Nanobody variants against a CRM domain-containing protein

The target was a CRM domain-containing protein from Actinomycetota, or possibly one domain of it: MSLTGRQIRQLRKIGHHLDPVVIIGKANVGAGTVAQASESLEAHELIKCSVLDTSALTARAAADEVAKSCGAEIVQVIGRRFTLYRRSSRDDIEHIDIS

The starting binder was a nanobody (VHH): EVQLLESGGGEVQPGGSLRLSCAASGFTISNYLMSWYRQAPGKQREWVSTILRNGLALYAESVKGRFTISRDNAKNTLYLQMSSLRAEDTAVYYCAALEPSGGFGFILDESAYDYWGQGTLVTVKP

A model of the two together, with the target as the first chain:
Amino acid sequence: MSLTGRQIRQLRKIGHHLDPVVIIGKANVGAGTVAQASESLEAHELIKCSVLDTSALTARAAADEVAKSCGAEIVQVIGRRFTLYRRSSRDDIEHIDIS
Amino acid sequence: EVQLLESGGGEVQPGGSLRLSCAASGFTISNYLMSWYRQAPGKQREWVSTILRNGLALYAESVKGRFTISRDNAKNTLYLQMSSLRAEDTAVYYCAALEPSGGFGFILDESAYDYWGQGTLVTVKP
């Protein structure tokens, strides 16, 4: 189920101060990138990614690839960064409240 | 003591199928990133597939659509179902376990893996 506009705005507010945890460089989006993003989403549900200028991808293209591969929602694309959301399947973490 | 024991290797005709198993003891595979690697004669070991803790499966392009990684958490066993086998799939196949740590995904860095099996040989006849 896709996120509502209200949910996206709430997630953008939460994510404003995040440091990037996934860096996309010369190798673009590969299996290692997807694994890192997916494991980070399981731990944190909301992650920020950065696309270096050594990548051939735009931030939008990178966000589309990673989100599709991880089954995540794109929350924001600004400059060379993007933010992804995916509810974690773990029950030992505090889930982000997007109600 | 941690062990990973691969089995299921053998000789097969081109186009054939095999199912590899990797029985784990000493740790719980559902807490790890579990991978298959392979090493053809005279070649460096190469990544084949990984199943993530949430069940997401990732594959090398050379095997995508032909190989399926899976696990049975109750049996603590990792599997690789191989179909449409080709001569270039001939290799010793290894299972490996990577403890997740924060930061970057290291599934393609064999030095990052905590545990390795002894390997099982798959030979696809010419």

Residues are numbered sequentially along each chain, not by an antibody scheme, and belong to the binder unless labelled as the target's. The site was mostly helical, running from small, nonpolar target residues (A31, G32, V34, A35) to polar and acidic ones (Q36, S38, E39, E42), with target S69, C70, R86 and S89 nearby. All structures and binding outcomes here were predicted by computation, and none came from an assay. Each round was built on and compared with the reference, the best design up to that point.

Round 1 made L108T in CDR3, where the leucine grazed target G32. Computed binding went down, and the starting design remained the reference. The variant could not be placed reliably on the target, a change that so light a contact did not readily explain.

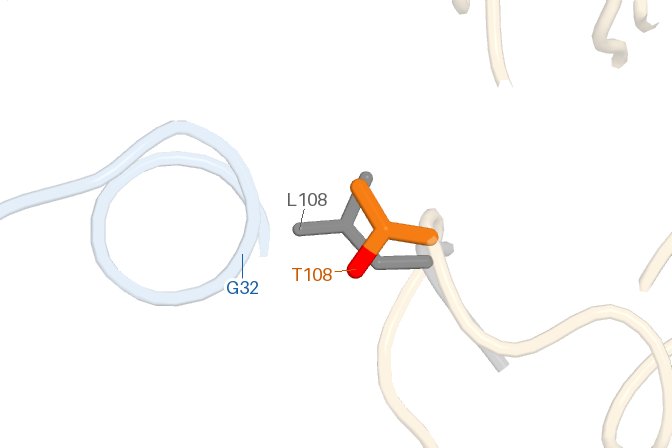
L108T is overlaid on the reference pose near target G32, with the old side chain gray, the new one orange and the target blue. Throughout, dashed lines are the polar contacts of just the one model drawn; some don't hold up in repeat predictions, and the text doesn't count them.

Round 2 made S101G/G103K in CDR3. S101 had no stable contact, and G103 only brushed target Q36 and S40. The pair was predicted to be beneficial and became the reference. Neither new residue held a target contact, so the gain had no evident source at the interface and could not be assigned to either mutation.

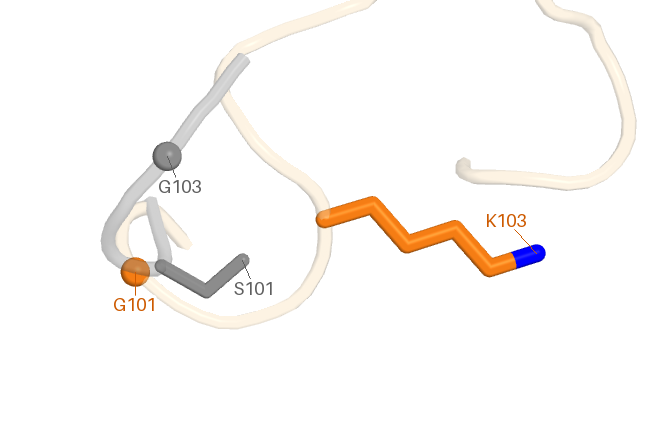
S101G/G103K is shown with the old binder overlaid on the new pose and no target residue close enough to draw.

Round 3 made N54D/F106D. In the reference, N54 of CDR2 lay against target E42 and hydrogen-bonded to it, while F106 of CDR3 had no consistent partner. Computed binding fell sharply. D54 formed a hydrogen bond to target S38 and a salt bridge to target R86, but sat close to the negative charge of target E42. Repulsion may have outweighed the new bonds, although D106, still without a target contact, could also have disturbed its loop.

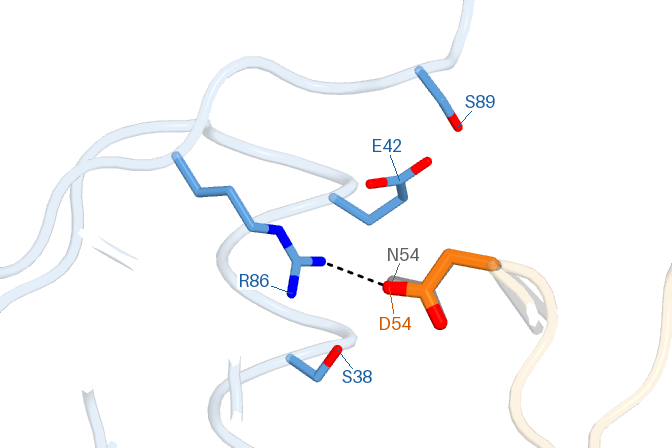
N54D is shown with target S38, E42, R86 and S89.

Round 4 combined L52I/I107Y. L52 of CDR2 rested on target A35, and I107 of CDR3 covered target A31, G32 and A35. The variant greatly underperformed in silico and had no dependable pose. Small target residues let a binder approach the helix closely, so a bulky ring or a shifted branch may have spoiled the fit.

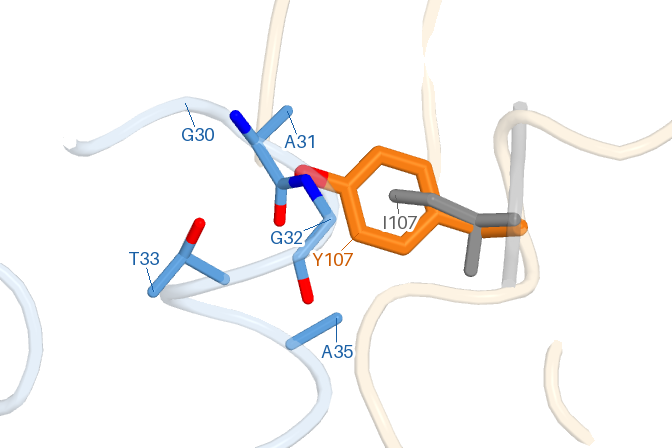
I107Y is overlaid on the reference pose with target G30, A31, G32, T33 and A35.

Round 5 made L33G in CDR1, removing a side chain that leaned on target E39. The mutation was predicted to be deleterious. Glycine kept no lasting contact, and the cost probably came from lost packing or a looser backbone.

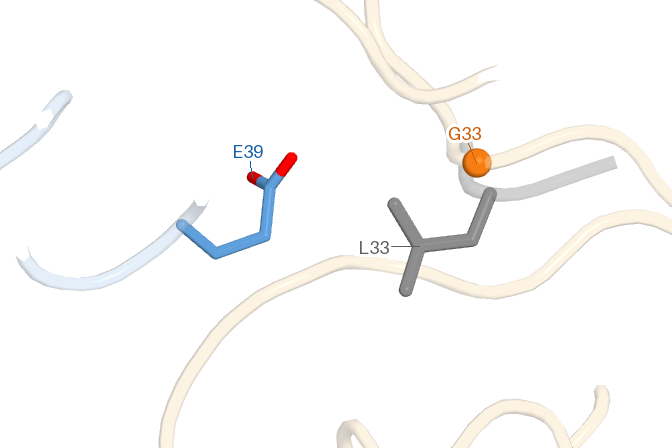
L33G is shown with target E39.

Round 6 tried L33Y/N54R, replacing the leucine beside target E39 and the asparagine bonded to target E42. Computed binding dropped steeply, and no reliable complex emerged. Arginine might seem suited to an acidic patch, but both new side chains were larger, and either may have crowded the interface.

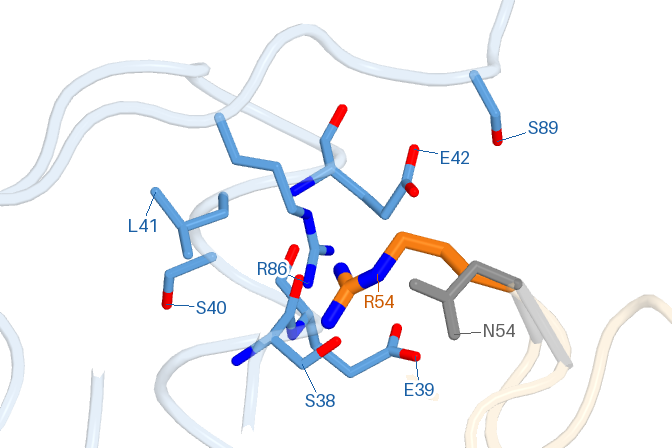
N54R is overlaid on the reference pose with target S38, E39, S40, L41, E42, R86 and S89.

Round 7 made L56S/I107S. L56 of CDR2 skimmed target V34, S38 and S69, while I107 lay over target A31, G32 and A35. The pair was predicted to be strongly deleterious, and the binder's placement became uncertain. Two small polar side chains probably could not replace the hydrophobic surface that had been removed.

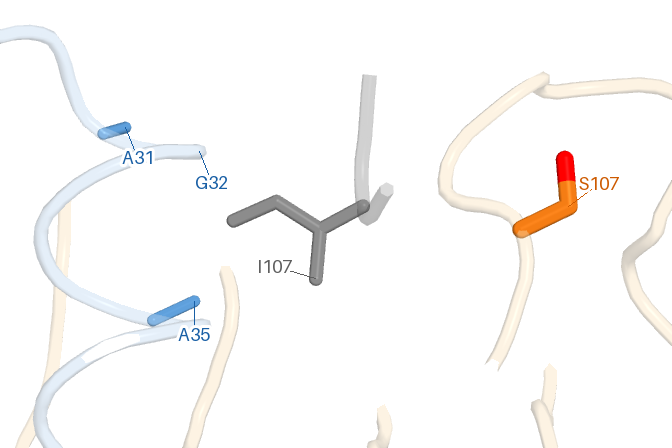
I107S is overlaid on the reference pose with target A31, G32 and A35.

Round 8 introduced L52V/L56T, changing the leucine on target A35 and the one lightly touching target V34, S38 and S69. This variant fell far below the reference in silico and gave no trustworthy pose. Valine and threonine are shorter than leucine and branch nearer the backbone, so they may have filled these spaces poorly.

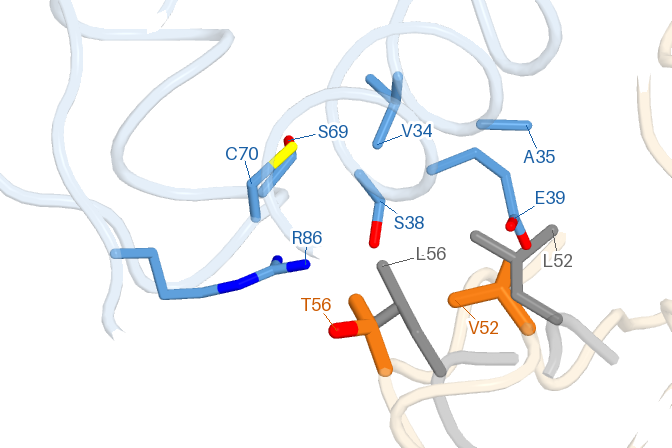
L52V/L56T is shown with target V34, A35, S38, E39, S69, C70 and R86.

Round 9 made G105N/L108T in CDR3. G105 had faint contacts with target G32 and A35, and L108 with target G32. Computed binding went up, and both mutations were carried forward. N105 packed against target Q36, T108 just reached target A31, and R53 no longer lay near the like charge of target R90. The added packing and eased repulsion plausibly helped. L108T alone had lowered computed binding in the starting design, which hinted at a role for N105, but G105N was not tested separately.

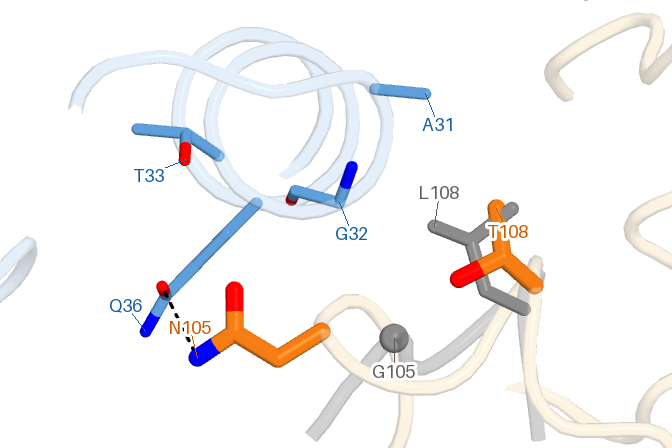
G105N/L108T is shown with target A31, G32, T33 and Q36, the old binder overlaid on the new pose.

Round 10 tried F104W/I107Q in CDR3. F104 lay against target Q36 and E39, and I107 against target A31 and A35. The result was a large loss of computed binding, with no well-defined pose. Glutamine may have been too polar for the alanine patch, or tryptophan too large for its place. Since I107 had only ever changed alongside another residue, its importance remained an inference.

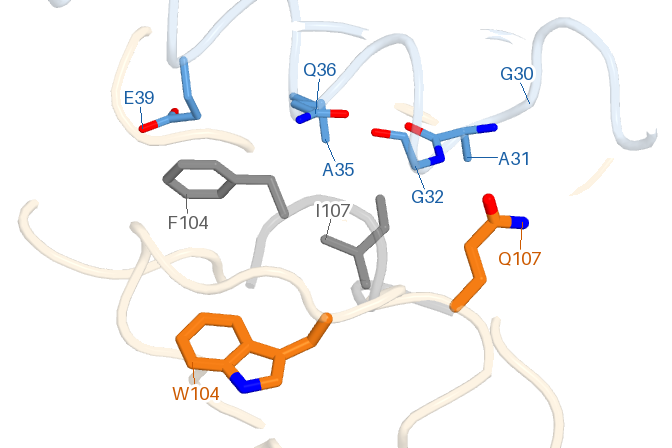
F104W/I107Q is overlaid on the reference pose with target G30, A31, G32, A35, Q36 and E39.

Round 11 made L58V in CDR2, where leucine sat on target V34 and A35. The variant underperformed in silico. Valine kept target V34 but exchanged target A35 for A31, suggesting that leucine's longer reach served this patch better.

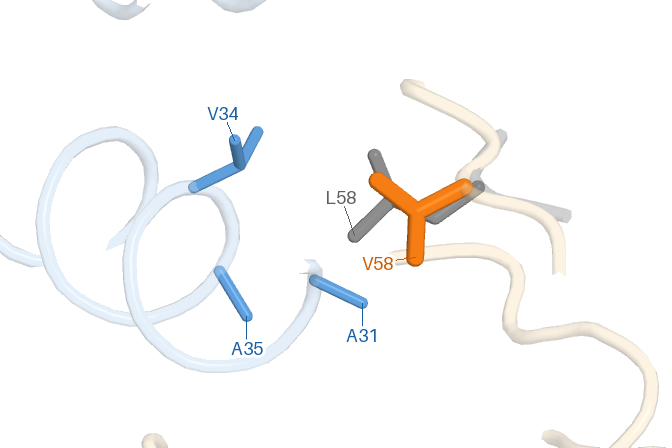
L58V is shown with target A31, V34 and A35.

Round 12 made R53M in CDR2, replacing the arginine that formed a salt bridge with target E39. Computed binding went down markedly, and the complex could not be modelled with confidence. Methionine is long and flexible but uncharged, so the lost charge pairing was the likely cause.

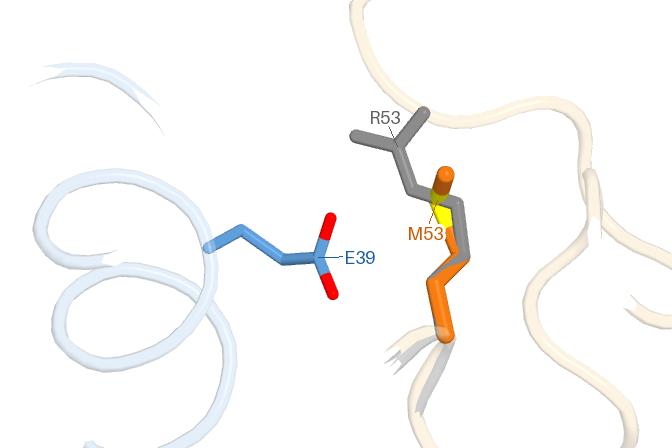
R53M is overlaid on the reference pose with target E39.

Round 13 combined L52F/R53Y, altering both the packing against target A35 and the salt bridge to target E39. The prediction was strongly deleterious, with no settled pose. Tyrosine could not supply the positive charge, and two adjacent rings may also have been hard to accommodate.

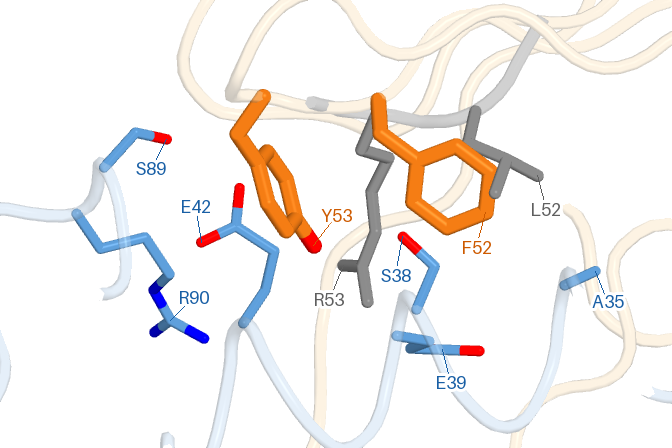
L52F/R53Y is shown with target A35, S38, E39, E42, S89 and R90.

Round 14 tested L52I alone, exchanging the leucine on target A35 for its isomer. Computed binding fell a long way. I52 met target E39 instead, R53 gained packing against that same glutamate, L58 reached target A31, and N54 lost its hydrogen bond to target E42. Moving one methyl group apparently shifted the whole CDR2 contact, suggesting that shape mattered here beyond hydrophobicity.

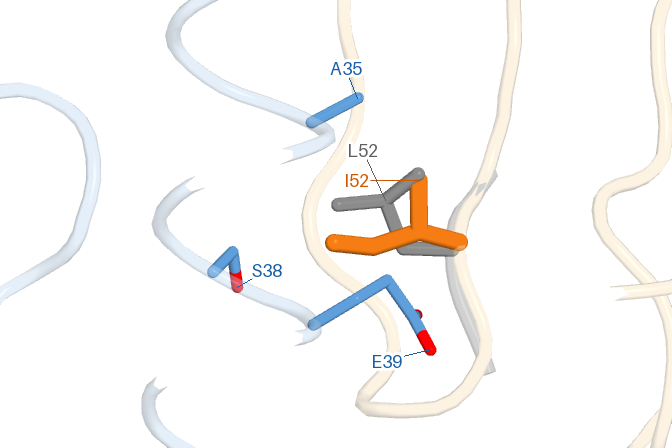
L52I is shown with target A35, S38 and E39.

Round 15 made L56V, at a leucine with only glancing contacts to target V34, S38, S69 and C70. The variant underperformed by a wide margin in silico. Valine brushed target S38, S69, C70 and R86 but no longer V34, and the bond from N54 to target E42 again disappeared. Despite its light contacts, L56 may have helped hold CDR2 in position.

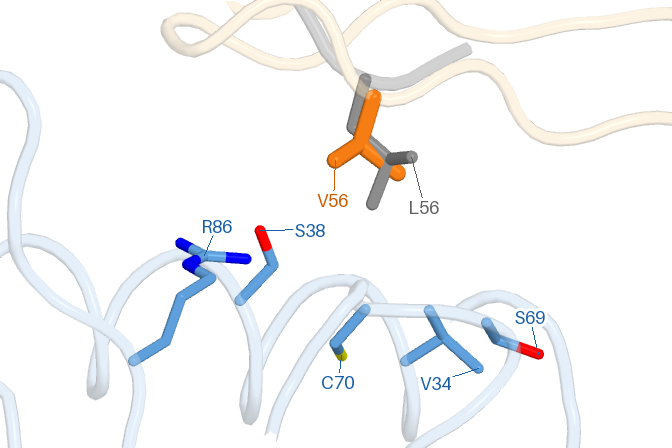
L56V is shown with target V34, S38, S69, C70 and R86.

Round 16 made F104V, replacing the ring that rested on target Q36 and E39. The variant outperformed the reference in silico and took its place. Valine kept target E39 and packed against target A35 in place of Q36. The smaller side chain probably settled more easily against the helix.

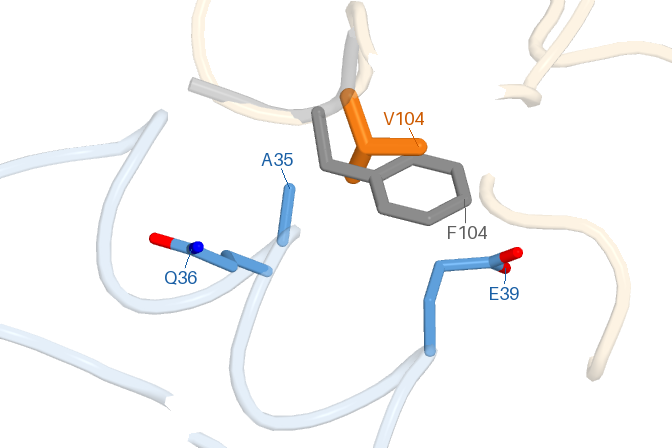
F104V is shown with target A35, Q36 and E39.

Round 17 applied L52F/R53Y to this new reference, in which L52 still lay on target A35 and R53 still paired with target E39. Computed binding again dropped heavily, and no credible pose was found. The change at position 104 apparently did not offset the added bulk or the missing charge.

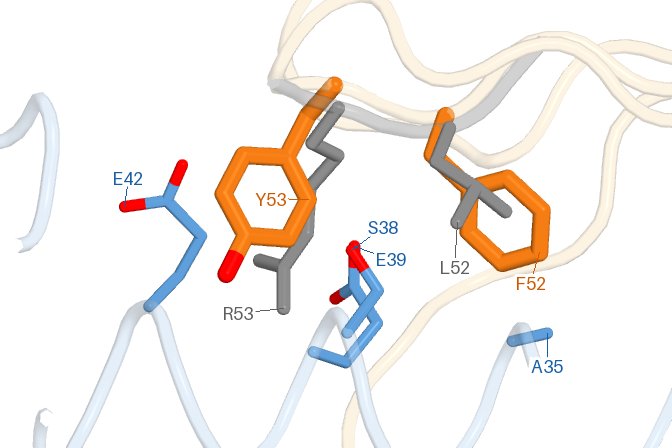
L52F/R53Y is overlaid on the reference pose with target A35, S38, E39 and E42.

The best design overall came from round 16 and carried S101G/G103K/F104V/G105N/L108T, all in CDR3. It far outperformed the starting design in silico, and its interface was predicted with confidence.

Its sequence was: EVQLLESGGGEVQPGGSLRLSCAASGFTISNYLMSWYRQAPGKQREWVSTILRNGLALYAESVKGRFTISRDNAKNTLYLQMSSLRAEDTAVYYCAALEPGGKVNFITDESAYDYWGQGTLVTVKP

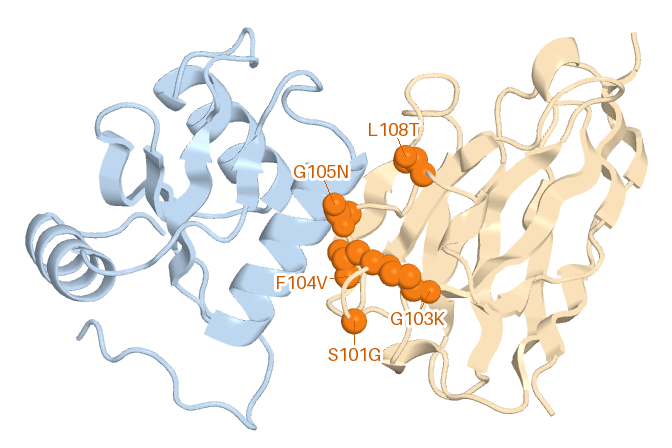
The whole final complex is shown with the target pale blue, the binder pale orange and the side chains that differ from the start as orange spheres.

The predictions favored a binder that surrounded target A31, V34 and A35 with closely fitting hydrophobic side chains: L52, L58, V104 and I107, together with framework W47, which was never varied. Leucine was preferred to isoleucine at 52, to valine at 56 and 58, and to glycine at 33, whereas valine was preferred to phenylalanine at 104. On the polar part of the site, they favored a positive R53 against target E39, a neutral N54 hydrogen-bonded to target E42, and N105, introduced together with T108, against target Q36.

The predictions argued most directly against shortening or rebranching the CDR2 leucines and against removing the charge at 53. With less certainty, because the evidence came from paired mutations, they also argued against an aromatic ring at 52, a charge of either sign at 54, and a polar or bulky replacement for I107.